The binder covers a surface of the bifunctional protein PyrR, from an unclassified Candidatus Melainabacteria, where a helix meets a strand and neighboring loops. Arginines and lysines there surround exposed leucine, isoleucine and proline side chains.

Target: MNVLLDSNELTKTLRRLAHEVIENYVDLNNLVIVGIVTRGEFLAKRLHDIILQIEKVDIPFGYLDVTLYRDDLDHRKSLKQSKPSTVPNIDNKNVLIVDDVLYEGRTVRAALDAIKDFGRPTSVKLLVLVDRGHRRLPISADFTGKNISTTPKQSIRVCLSEVDNKDSIEIQ

Starting minibinder, 67 residues: SELEEIRENLSWVADYVLDWGEPSTFGFKSEEEYRLFEEYIEARLAGDEEGAEAIFEELLALMLRNQ

Predicted complex (target, then binder):
């Protein structure tokens, strides 16, 4: 296991992403942040808190469990995360989906399918902490923390203190 | 197969756009792929089945080459 970003670097990355979000949206009052369970949920909360600190805007946020929308989740660890999904009203809102790692795009596909059950947004954008490449779908992030090229044998692990007792981004 | 996976994924993307509009999260590997995708969507909306099918197969071949 090799540490690519430590706690300080992760904090700086999240603050940069928050500023990019603030600059991208014309009206933050129409933004809703939705984190993909598990680590996307905690990243979304952190982004919410940073934006509240900077802009004094309390952006509605929620979280989305996409397990039932994925047909390729046979890995035991991923299947052990259970919902609930809690998504604010997204009708005519700008939705920002937040996830920890973008890989093949299957999680994002599942999230886009799941969002349909909650309303009809004006726009949907994607923020990921890490883009590791290896896309199987034509999906990209609108906001990327780090682009980290990996081989198929390598993996990226995002550790968040909320669930992992530390903040880091690690490779294999 | 890789071709069948790319075809299924492209079909899902196209159906999403036709039903819900294009989210900015859809990103192709090249401008040529994106232009062909836009042409495909326009042909579908115009009811040009033969044109759409030809464009779809051209886009699919390009996406396979760009793997």
């Amino acid at each position: 296991m090799n540490v690519l970003l430590d706690s300080n670097e992760l904090t700086k990355t999240l603050r940069r992403l928050a500023h990019e979000v603030i600059e991208n949206y014309v009206d933050l009052n129409n933004l809703v942040i939705v984190g993909i369970v598990t680590r996307g949920e905690f990243l979304a909360k952190r982004l919410h808190d940073i934006i509240l600190q900077i802009e004094k805007v309390d952006i509605p946020f929620g979280y989305l469990d996409v397990t039932l929308y994925r047909d390729d989740l046979d890995h035991r660890k991923s299947l052990k995360q259970s919902k609930p999904s809690t998504v604010p009203n997204i009708d005519n809102k700008n939705v920002l989906i937040v996830d920890d790692v973008l890989y093949e795009g299957r999680t994002v596909r599942a999230a886009l399918d799941a969002i349909k059950d909650f309303g009809r947004p004006t726009s949907v954008k994607l923020l990921v902490l890490v883009d590791r490449g290896h896309r199987r779908l034509p999906i990209s992030a609108d906001f990327t923390g780090k682009n980290i090229s990996t081989t198929p044998k390598q993996s990226i692990r995002v550790c968040l203190s909320e669930v992992d007792n530390k903040d880091s981004i690690e490779i294999q | 197969s890789e071709l069948e996976e790319i075809r299924e994924n492209l079909s899902w993307v196209a159906d999403y756009v036709l039903d819900w509009g294009e989210p900015s999260t859809f990103g192709f590997k090249s401008e040529e792929e994106y232009r062909l995708f836009e042409e495909y969507i326009e042909a579908r909306l115009a009811g040009d089945e033969e044109g759409a099918e030809a464009i779809f197969e051209e886009l699919l071949a390009l996406m396979l080459r760009n793997q």

All structures and binding effects described here are computed, not measured. The binder engages through its first helix and the following loop. Below, residues numbered up to 67 are the binder's and all higher numbers are the target's. Each variant is built on and compared with the incumbent, the best design so far.

## Variant 1

Glu8 to Gln replaces a helix residue that forms a salt bridge with target Arg109. Predicted binding is unchanged, and the starting design remains the incumbent. Gln8 finds no lasting partner, while Gly27 gains a backbone hydrogen bond with Ile139. The bridge appears dispensable.

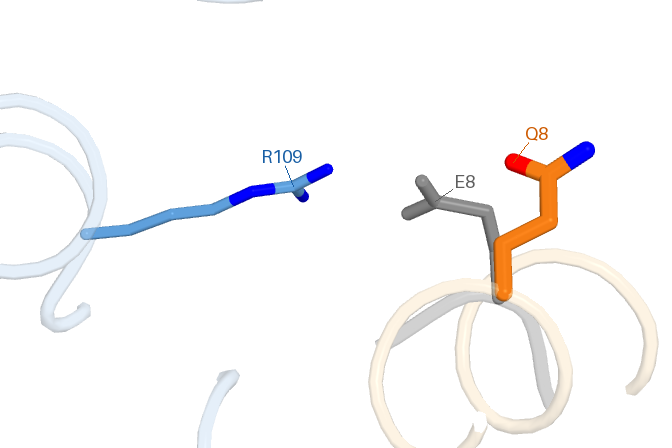
Glu8 to Gln beside Arg109, with the old side chain gray, the new one orange and target residues blue. Here and below, any dashes link polar atoms that lie close in one sampled model; the description keeps to bonds found in a majority of the models.

## Variant 2

The replacements are Asn9 to Tyr, Tyr16 to Ser and Asp19 to Glu. Asn9 hydrogen-bonds to Arg109 and the Arg136 backbone and touches Leu137; Tyr16 rests on Leu112 and Lys116; Asp19's backbone bonds to Arg120. The variant ranks far lower, with no reliable binding geometry. Crowding at position 9 and lost aromatic packing at 16 are both plausible causes.

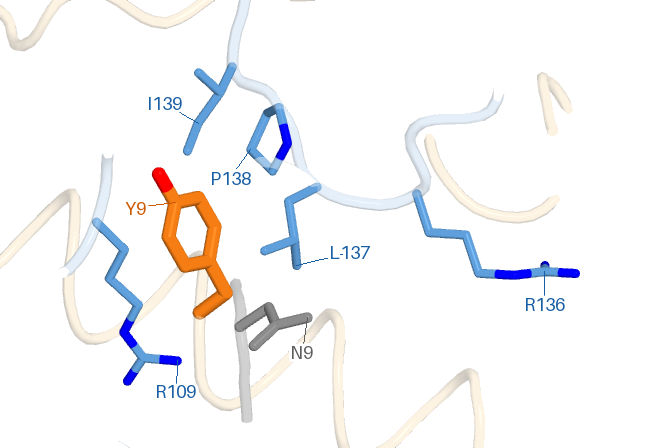
Asn9 to Tyr near Arg109, Arg136 and Leu137.

## Variant 3

Asn9 to Arg and Asp19 to Ser revisit those contacts, alongside Phe28 to Tyr, in the loop against target Pro138. The calculation strongly disfavors the combination and cannot place it confidently. Arg9 would bring bulk and positive charge among target arginines, though its effect is not isolated.

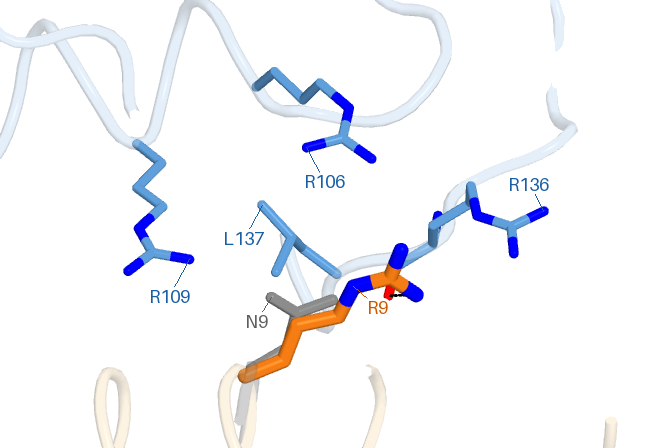
Asn9 to Arg among Arg106, Arg109, Arg136 and Leu137.

## Variant 4

Glu5 to Lys and Glu8 to Tyr replace the salt-bridge partners of Arg106 and Arg109, and Tyr16 to Met alters the residue covering Leu112 and Lys116. These are predicted to destabilize the complex severely. No dependable model emerges, but removing two acids and adding a base probably suits this positive surface poorly.

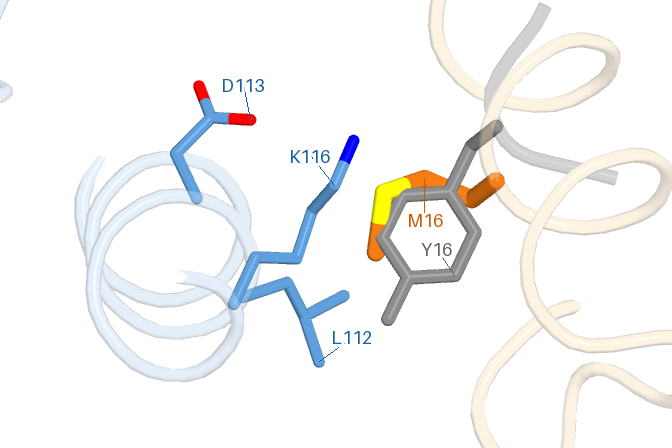
Tyr16 to Met beside Leu112, Asp113 and Lys116.

## Variant 5

This variant combines Trp12 to Gln, Ser24 to Leu and Gly27 to Trp. Trp12 lies against Arg109, Leu112, Asp113 and Leu137 and hydrogen-bonds to Asp113. Ser24 bonds to Asp142, and Gly27 pairs backbones with Pro138. Predicted binding is greatly reduced, and the binder's placement is uncertain. Losing the broad indole or crowding the glycine's position could each be responsible.

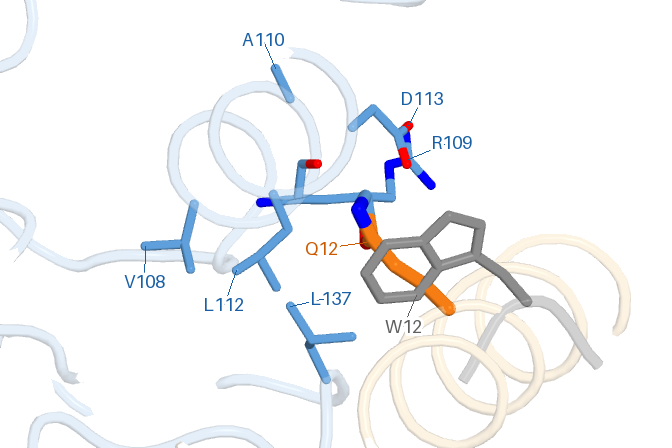
Trp12 to Gln among Arg109, Leu112, Asp113 and Leu137.

## Variant 6

Trp20 to His changes a ring lying against target Lys116 and Arg120. It comes out far behind in the prediction, without a trustworthy docked structure. The smaller, more polar imidazole probably cannot match the hydrophobic face that tryptophan offers these long basic side chains.

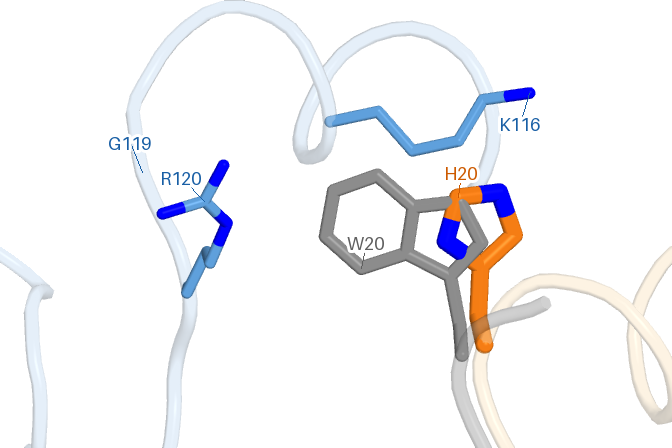
Trp20 to His near Lys116, Gly119 and Arg120.

## Variant 7

Trp20 to Glu accompanies Pro23 to Leu and Thr25 to Asn. Besides Trp20's contacts, Pro23 grazes Val124, while Thr25 touches Lys125 and Leu126 and pairs backbones with Ser140. The variant ranks much lower, and its geometry is unresolved. Losing the ring at 20 may suffice, even with an acid facing basic residues.

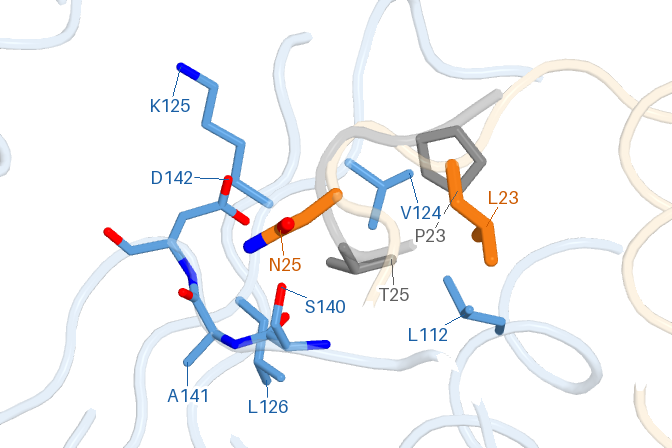
Thr25 to Asn and Pro23 to Leu near Val124, Lys125 and Ser140, with the variant laid onto the earlier design's pose.

## Variant 8

Glu8 to Trp, Pro23 to Lys and Ser24 to Gln affect contacts with Arg109, Val124 and Asp142, respectively. The calculation disfavors them. Trp8 leans on Arg109, Lys23 bonds to the Pro121 and Val124 backbones, and Gln24 touches Val124. Thr25 gains a bond to Asp142 but loses Lys125 and its Ser140 pairing, suggesting a costly shift of the loop.

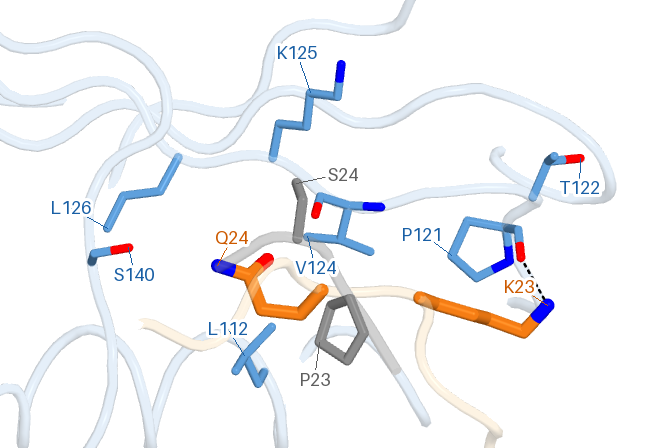
Ser24 to Gln and Pro23 to Lys near Pro121, Val124 and Lys125.

## Variant 9

Glu5 to Asp, Asn9 to Asp and Val13 to Ile change the helix residues facing Arg106, Arg109 and Pro138, respectively. Predicted binding is reduced. Asp5 bridges to Arg136 instead of Arg106, Asp9 bridges to Arg109 but loses the Arg136 backbone bond, and Ile13 still meets Pro138. Added negative charge apparently does not compensate for the altered fit.

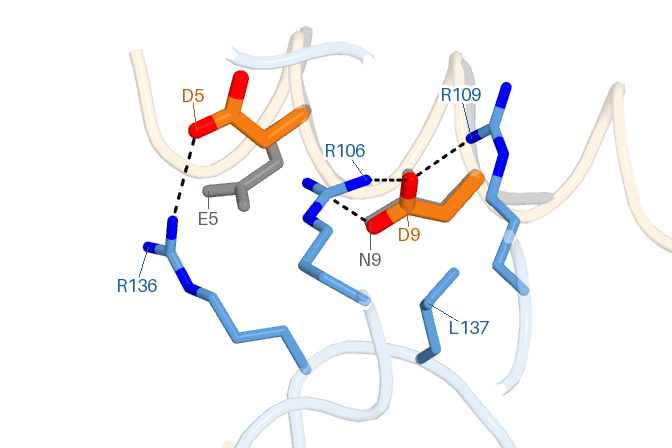
Asn9 to Asp and Glu5 to Asp near Arg106, Arg109 and Arg136.

## Variant 10

Ile6 to Tyr replaces a helix residue with no persistent target contact. It is predicted to stabilize the complex, and this variant becomes the incumbent. Tyr6 lies against target Arg136, probably extending the interface with a flat ring well suited to an arginine side chain.

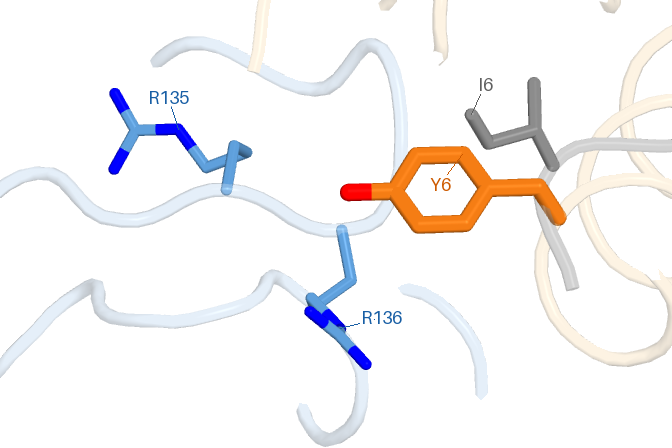
Ile6 to Tyr beside Arg135 and Arg136.

## Variant 11

Glu5 to Lys is tested alone, at a residue that now forms salt bridges with both Arg106 and Arg136. Predicted binding is sharply reduced. Lys5 sits close to both arginines, so attraction presumably becomes repulsion. This replacement could by itself explain variant 4.

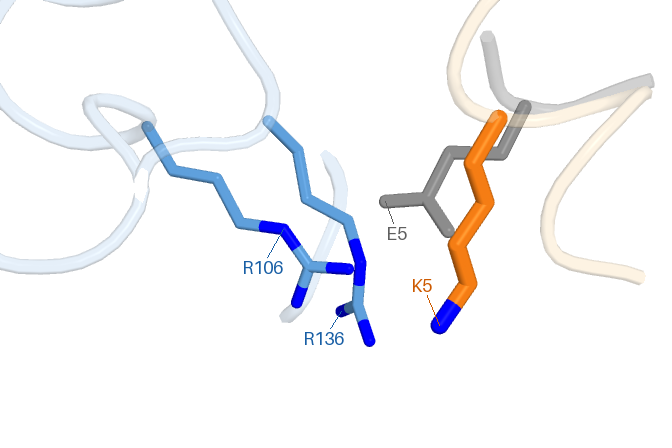
Glu5 to Lys near Arg106 and Arg136.

## Variant 12

The replacements are Asn9 to Gly, Ser24 to Glu and Glu42 to Ala. Asn9 contacts Arg109, Arg136 and Leu137, Ser24 bonds to Asp142, and Glu42, in the second helix, has no steady partner. The variant ranks higher, and all three are carried forward.

Gly9 only brushes the target, and Ala42 stays uninvolved. Glu24 touches Ser123 and Lys125 and hydrogen-bonds to the Val124 backbone. Tyr16 and Trp20 gain contacts, while Trp12 loses Leu137 and Asp19 its Arg120 bond. Better pairing with the target strand may contribute, but credit cannot be assigned.

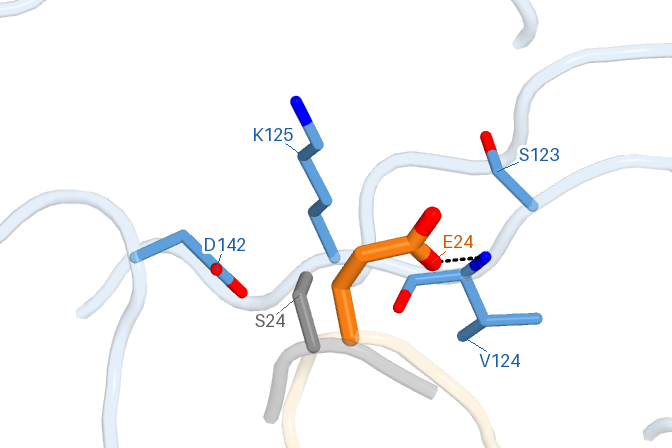
Ser24 to Glu near Ser123, Val124, Lys125 and Asp142.

## Variant 13

Val13 to Ala, Asp19 to Glu and Thr25 to Ala are combined. Val13 rests on Pro138, Asp19 grazes Arg120, and Thr25 touches Leu112 and pairs backbones with Val124 and Ser140. The combination comes out ahead in the prediction and becomes the incumbent.

Ala13 keeps Pro138, Glu19's backbone bonds to Arg120, and Ala25 retains both pairings while touching Lys125. Trp12 gains Ile139, though Tyr16 and Trp20 lose their recent additions. Smaller side chains may let the binder seat better.

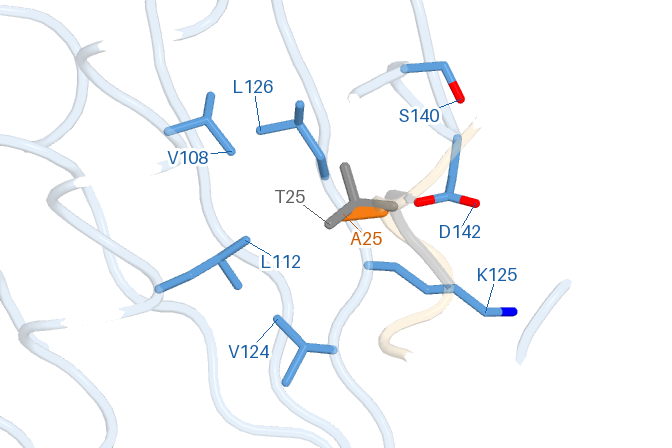
Thr25 to Ala near Leu112, Val124, Lys125 and Ser140.

## Variant 14

This variant makes Tyr6 to Thr, Glu24 to Asp and Ala25 to Leu. Tyr6 covers Arg136 and now bonds to the Arg135 backbone; the loop residues pair with Val124 and touch Lys125. It ranks lower. Asp24 keeps those contacts and Leu25 packs widely, reaching Val108, Leu112, Leu126 and Ile139, but Thr6 scarcely meets Arg136 and Pro23 leaves Leu112. Losing the tyrosine probably contributes, consistent with variant 10.

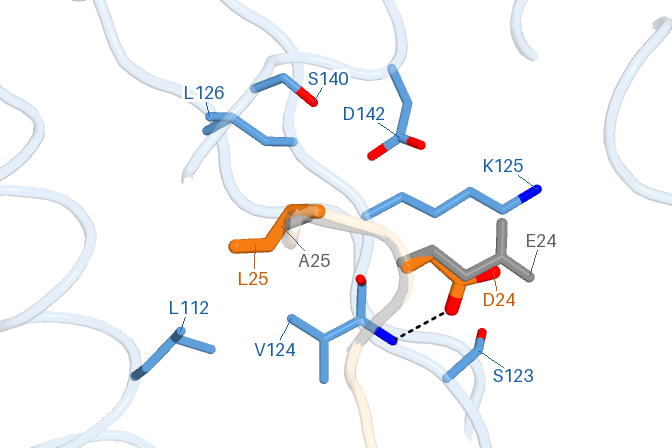
Ala25 to Leu and Glu24 to Asp near Leu112, Val124, Lys125 and Leu126.

## Variant 15

Glu8 to Asn, Glu24 to Phe and Ala25 to Ser involve the Arg109 bridge and the backbone pairing with Val124 and Ser140. Together they are predicted to destabilize the complex. Asn8 hardly reaches Arg109, Phe24 lies against Leu112, Val124 and Ile139, Ser25 disengages, and Pro23 takes over the Val124 pairing. The phenyl ring may pull the loop out of register.

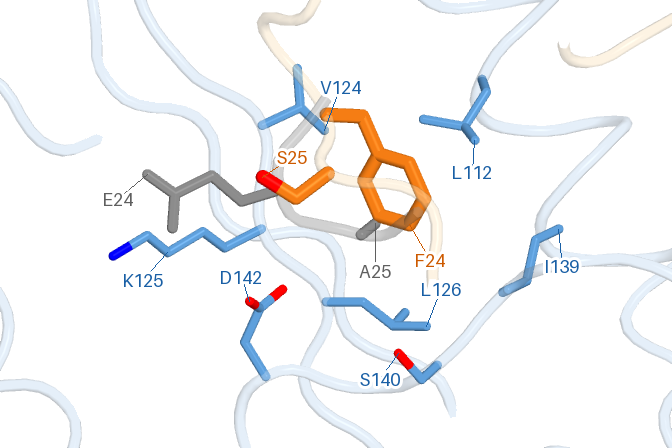
Glu24 to Phe and Ala25 to Ser near Leu112, Val124, Ile139 and Ser140.

## Variant 16

Glu5 to Tyr, Trp12 to Tyr and Ala25 to His change the partner of Arg106 and Arg136, the indole bonded to Asp113, and the residue paired with Val124 and Ser140. The variant falls far behind in the prediction, with no credible arrangement. Any of these disturbances could be responsible.

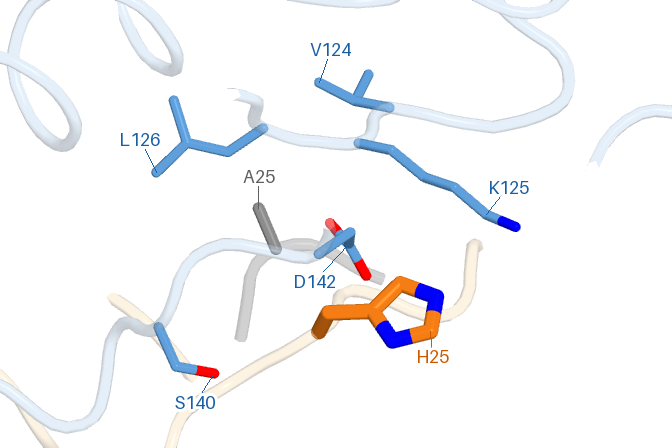
Ala25 to His near Val124, Lys125 and Ser140.

## Variant 17

The replacements are Trp20 to Phe, against Lys116 and Arg120; Glu24 to Ser, beside Val124, Lys125 and the like-charged Asp142; and Tyr34 to Asn, which has no steady target contact. Predicted binding is essentially unchanged, so the incumbent stays. Phe20 preserves the packing, suggesting that a hydrophobic ring suffices. Ser24 keeps the Val124 pairing and bonds to Asp142, while Asn34 remains uninvolved.

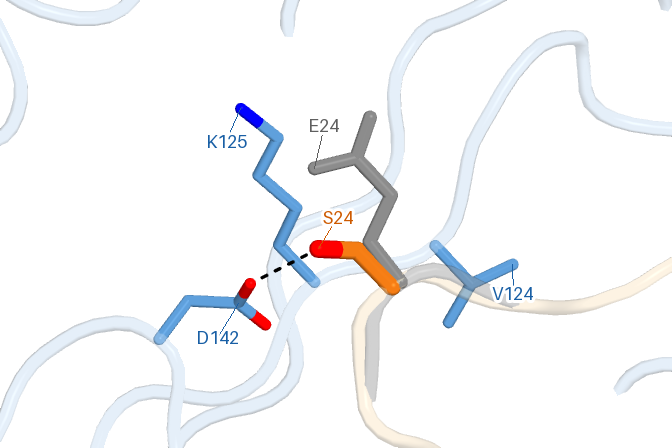
Glu24 to Ser near Val124, Lys125 and Asp142.

## Variant 18

Glu2 to Arg, Ala13 to Val and Trp20 to Asn alter residues resting on Arg136, on Pro138, and on Lys116 and Arg120, respectively. The calculation heavily disfavors this set and leaves the binding mode undetermined. Another polar residue at 20 is a likely cause, and Arg2 may also repel Arg136.

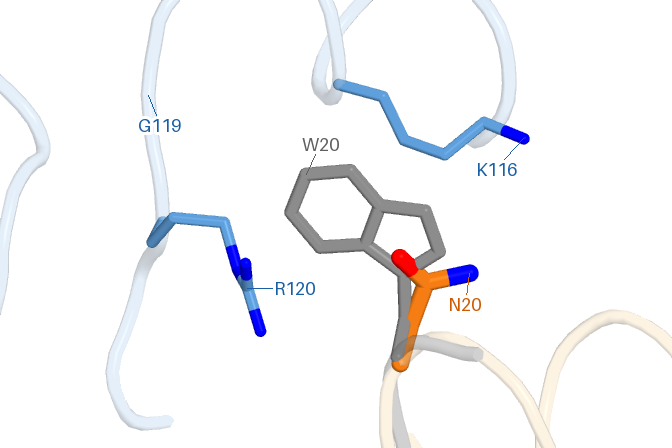
Trp20 to Asn near Lys116, Gly119 and Arg120.

## Variant 19

Glu8 to Ile, Glu24 to Ala and Phe26 to Tyr replace partners of Arg109, of Val124 and Lys125, and of Leu112. The variant ranks far lower. Ile8 just grazes Arg109, Ala24 trades its strand pairing for Leu112, and both Pro23 and Tyr26 lose Leu112. The added hydroxyl may be unwelcome on this hydrophobic patch, although it is not tested alone.

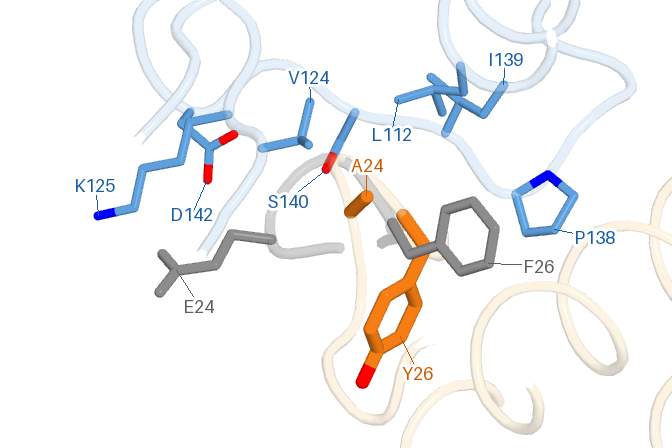
Glu24 to Ala and Phe26 to Tyr near Leu112, Val124, Pro138 and Ile139.

## The design and its target

The best design is variant 13, which ranks far above the start and has a confidently predicted interface. It carries Tyr6, Gly9, Ala13, Glu19, Glu24, Ala25 and Ala42.

Final sequence: SELEEYREGLSWAADYVLEWGEPEAFGFKSEEEYRLFEEYIAARLAGDEEGAEAIFEELLALMLRNQ

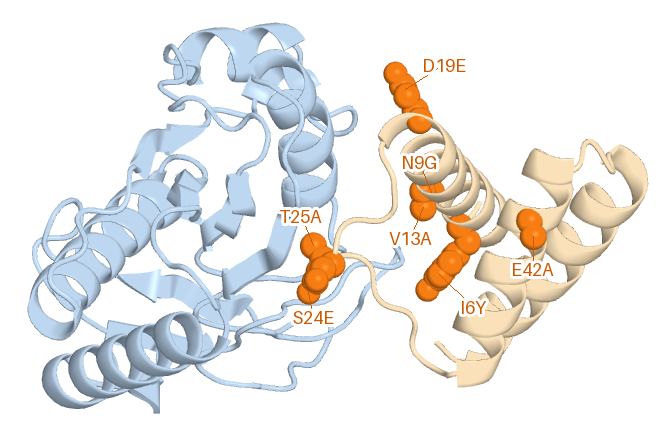
The final complex, with the target pale blue, the binder pale orange and side chains that differ from the start as orange spheres.

Along the binder's first helix, the predictions favor glutamate at 5 facing target Arg106 and Arg136, tyrosine at 6 against Arg136, and tryptophan or phenylalanine at 20 over Lys116 and Arg120. Glu8 can give way to glutamine. Trp12 and Tyr16, around Leu112, are best retained, and small residues suit 9 and 13, though this evidence comes from combined replacements.

In the loop, the predictions favor backbone pairing with Val124, Ser140, Pro138 and Ile139, with glutamate or serine at 24, alanine at 25 and glycine at 27, while Pro23 and Phe26 cover Leu112 and Phe28 covers Pro138. They argue against positive charge facing the arginines, polar residues at 20, bulk at 9, and loop replacements that gain side-chain contacts at the expense of backbone pairing.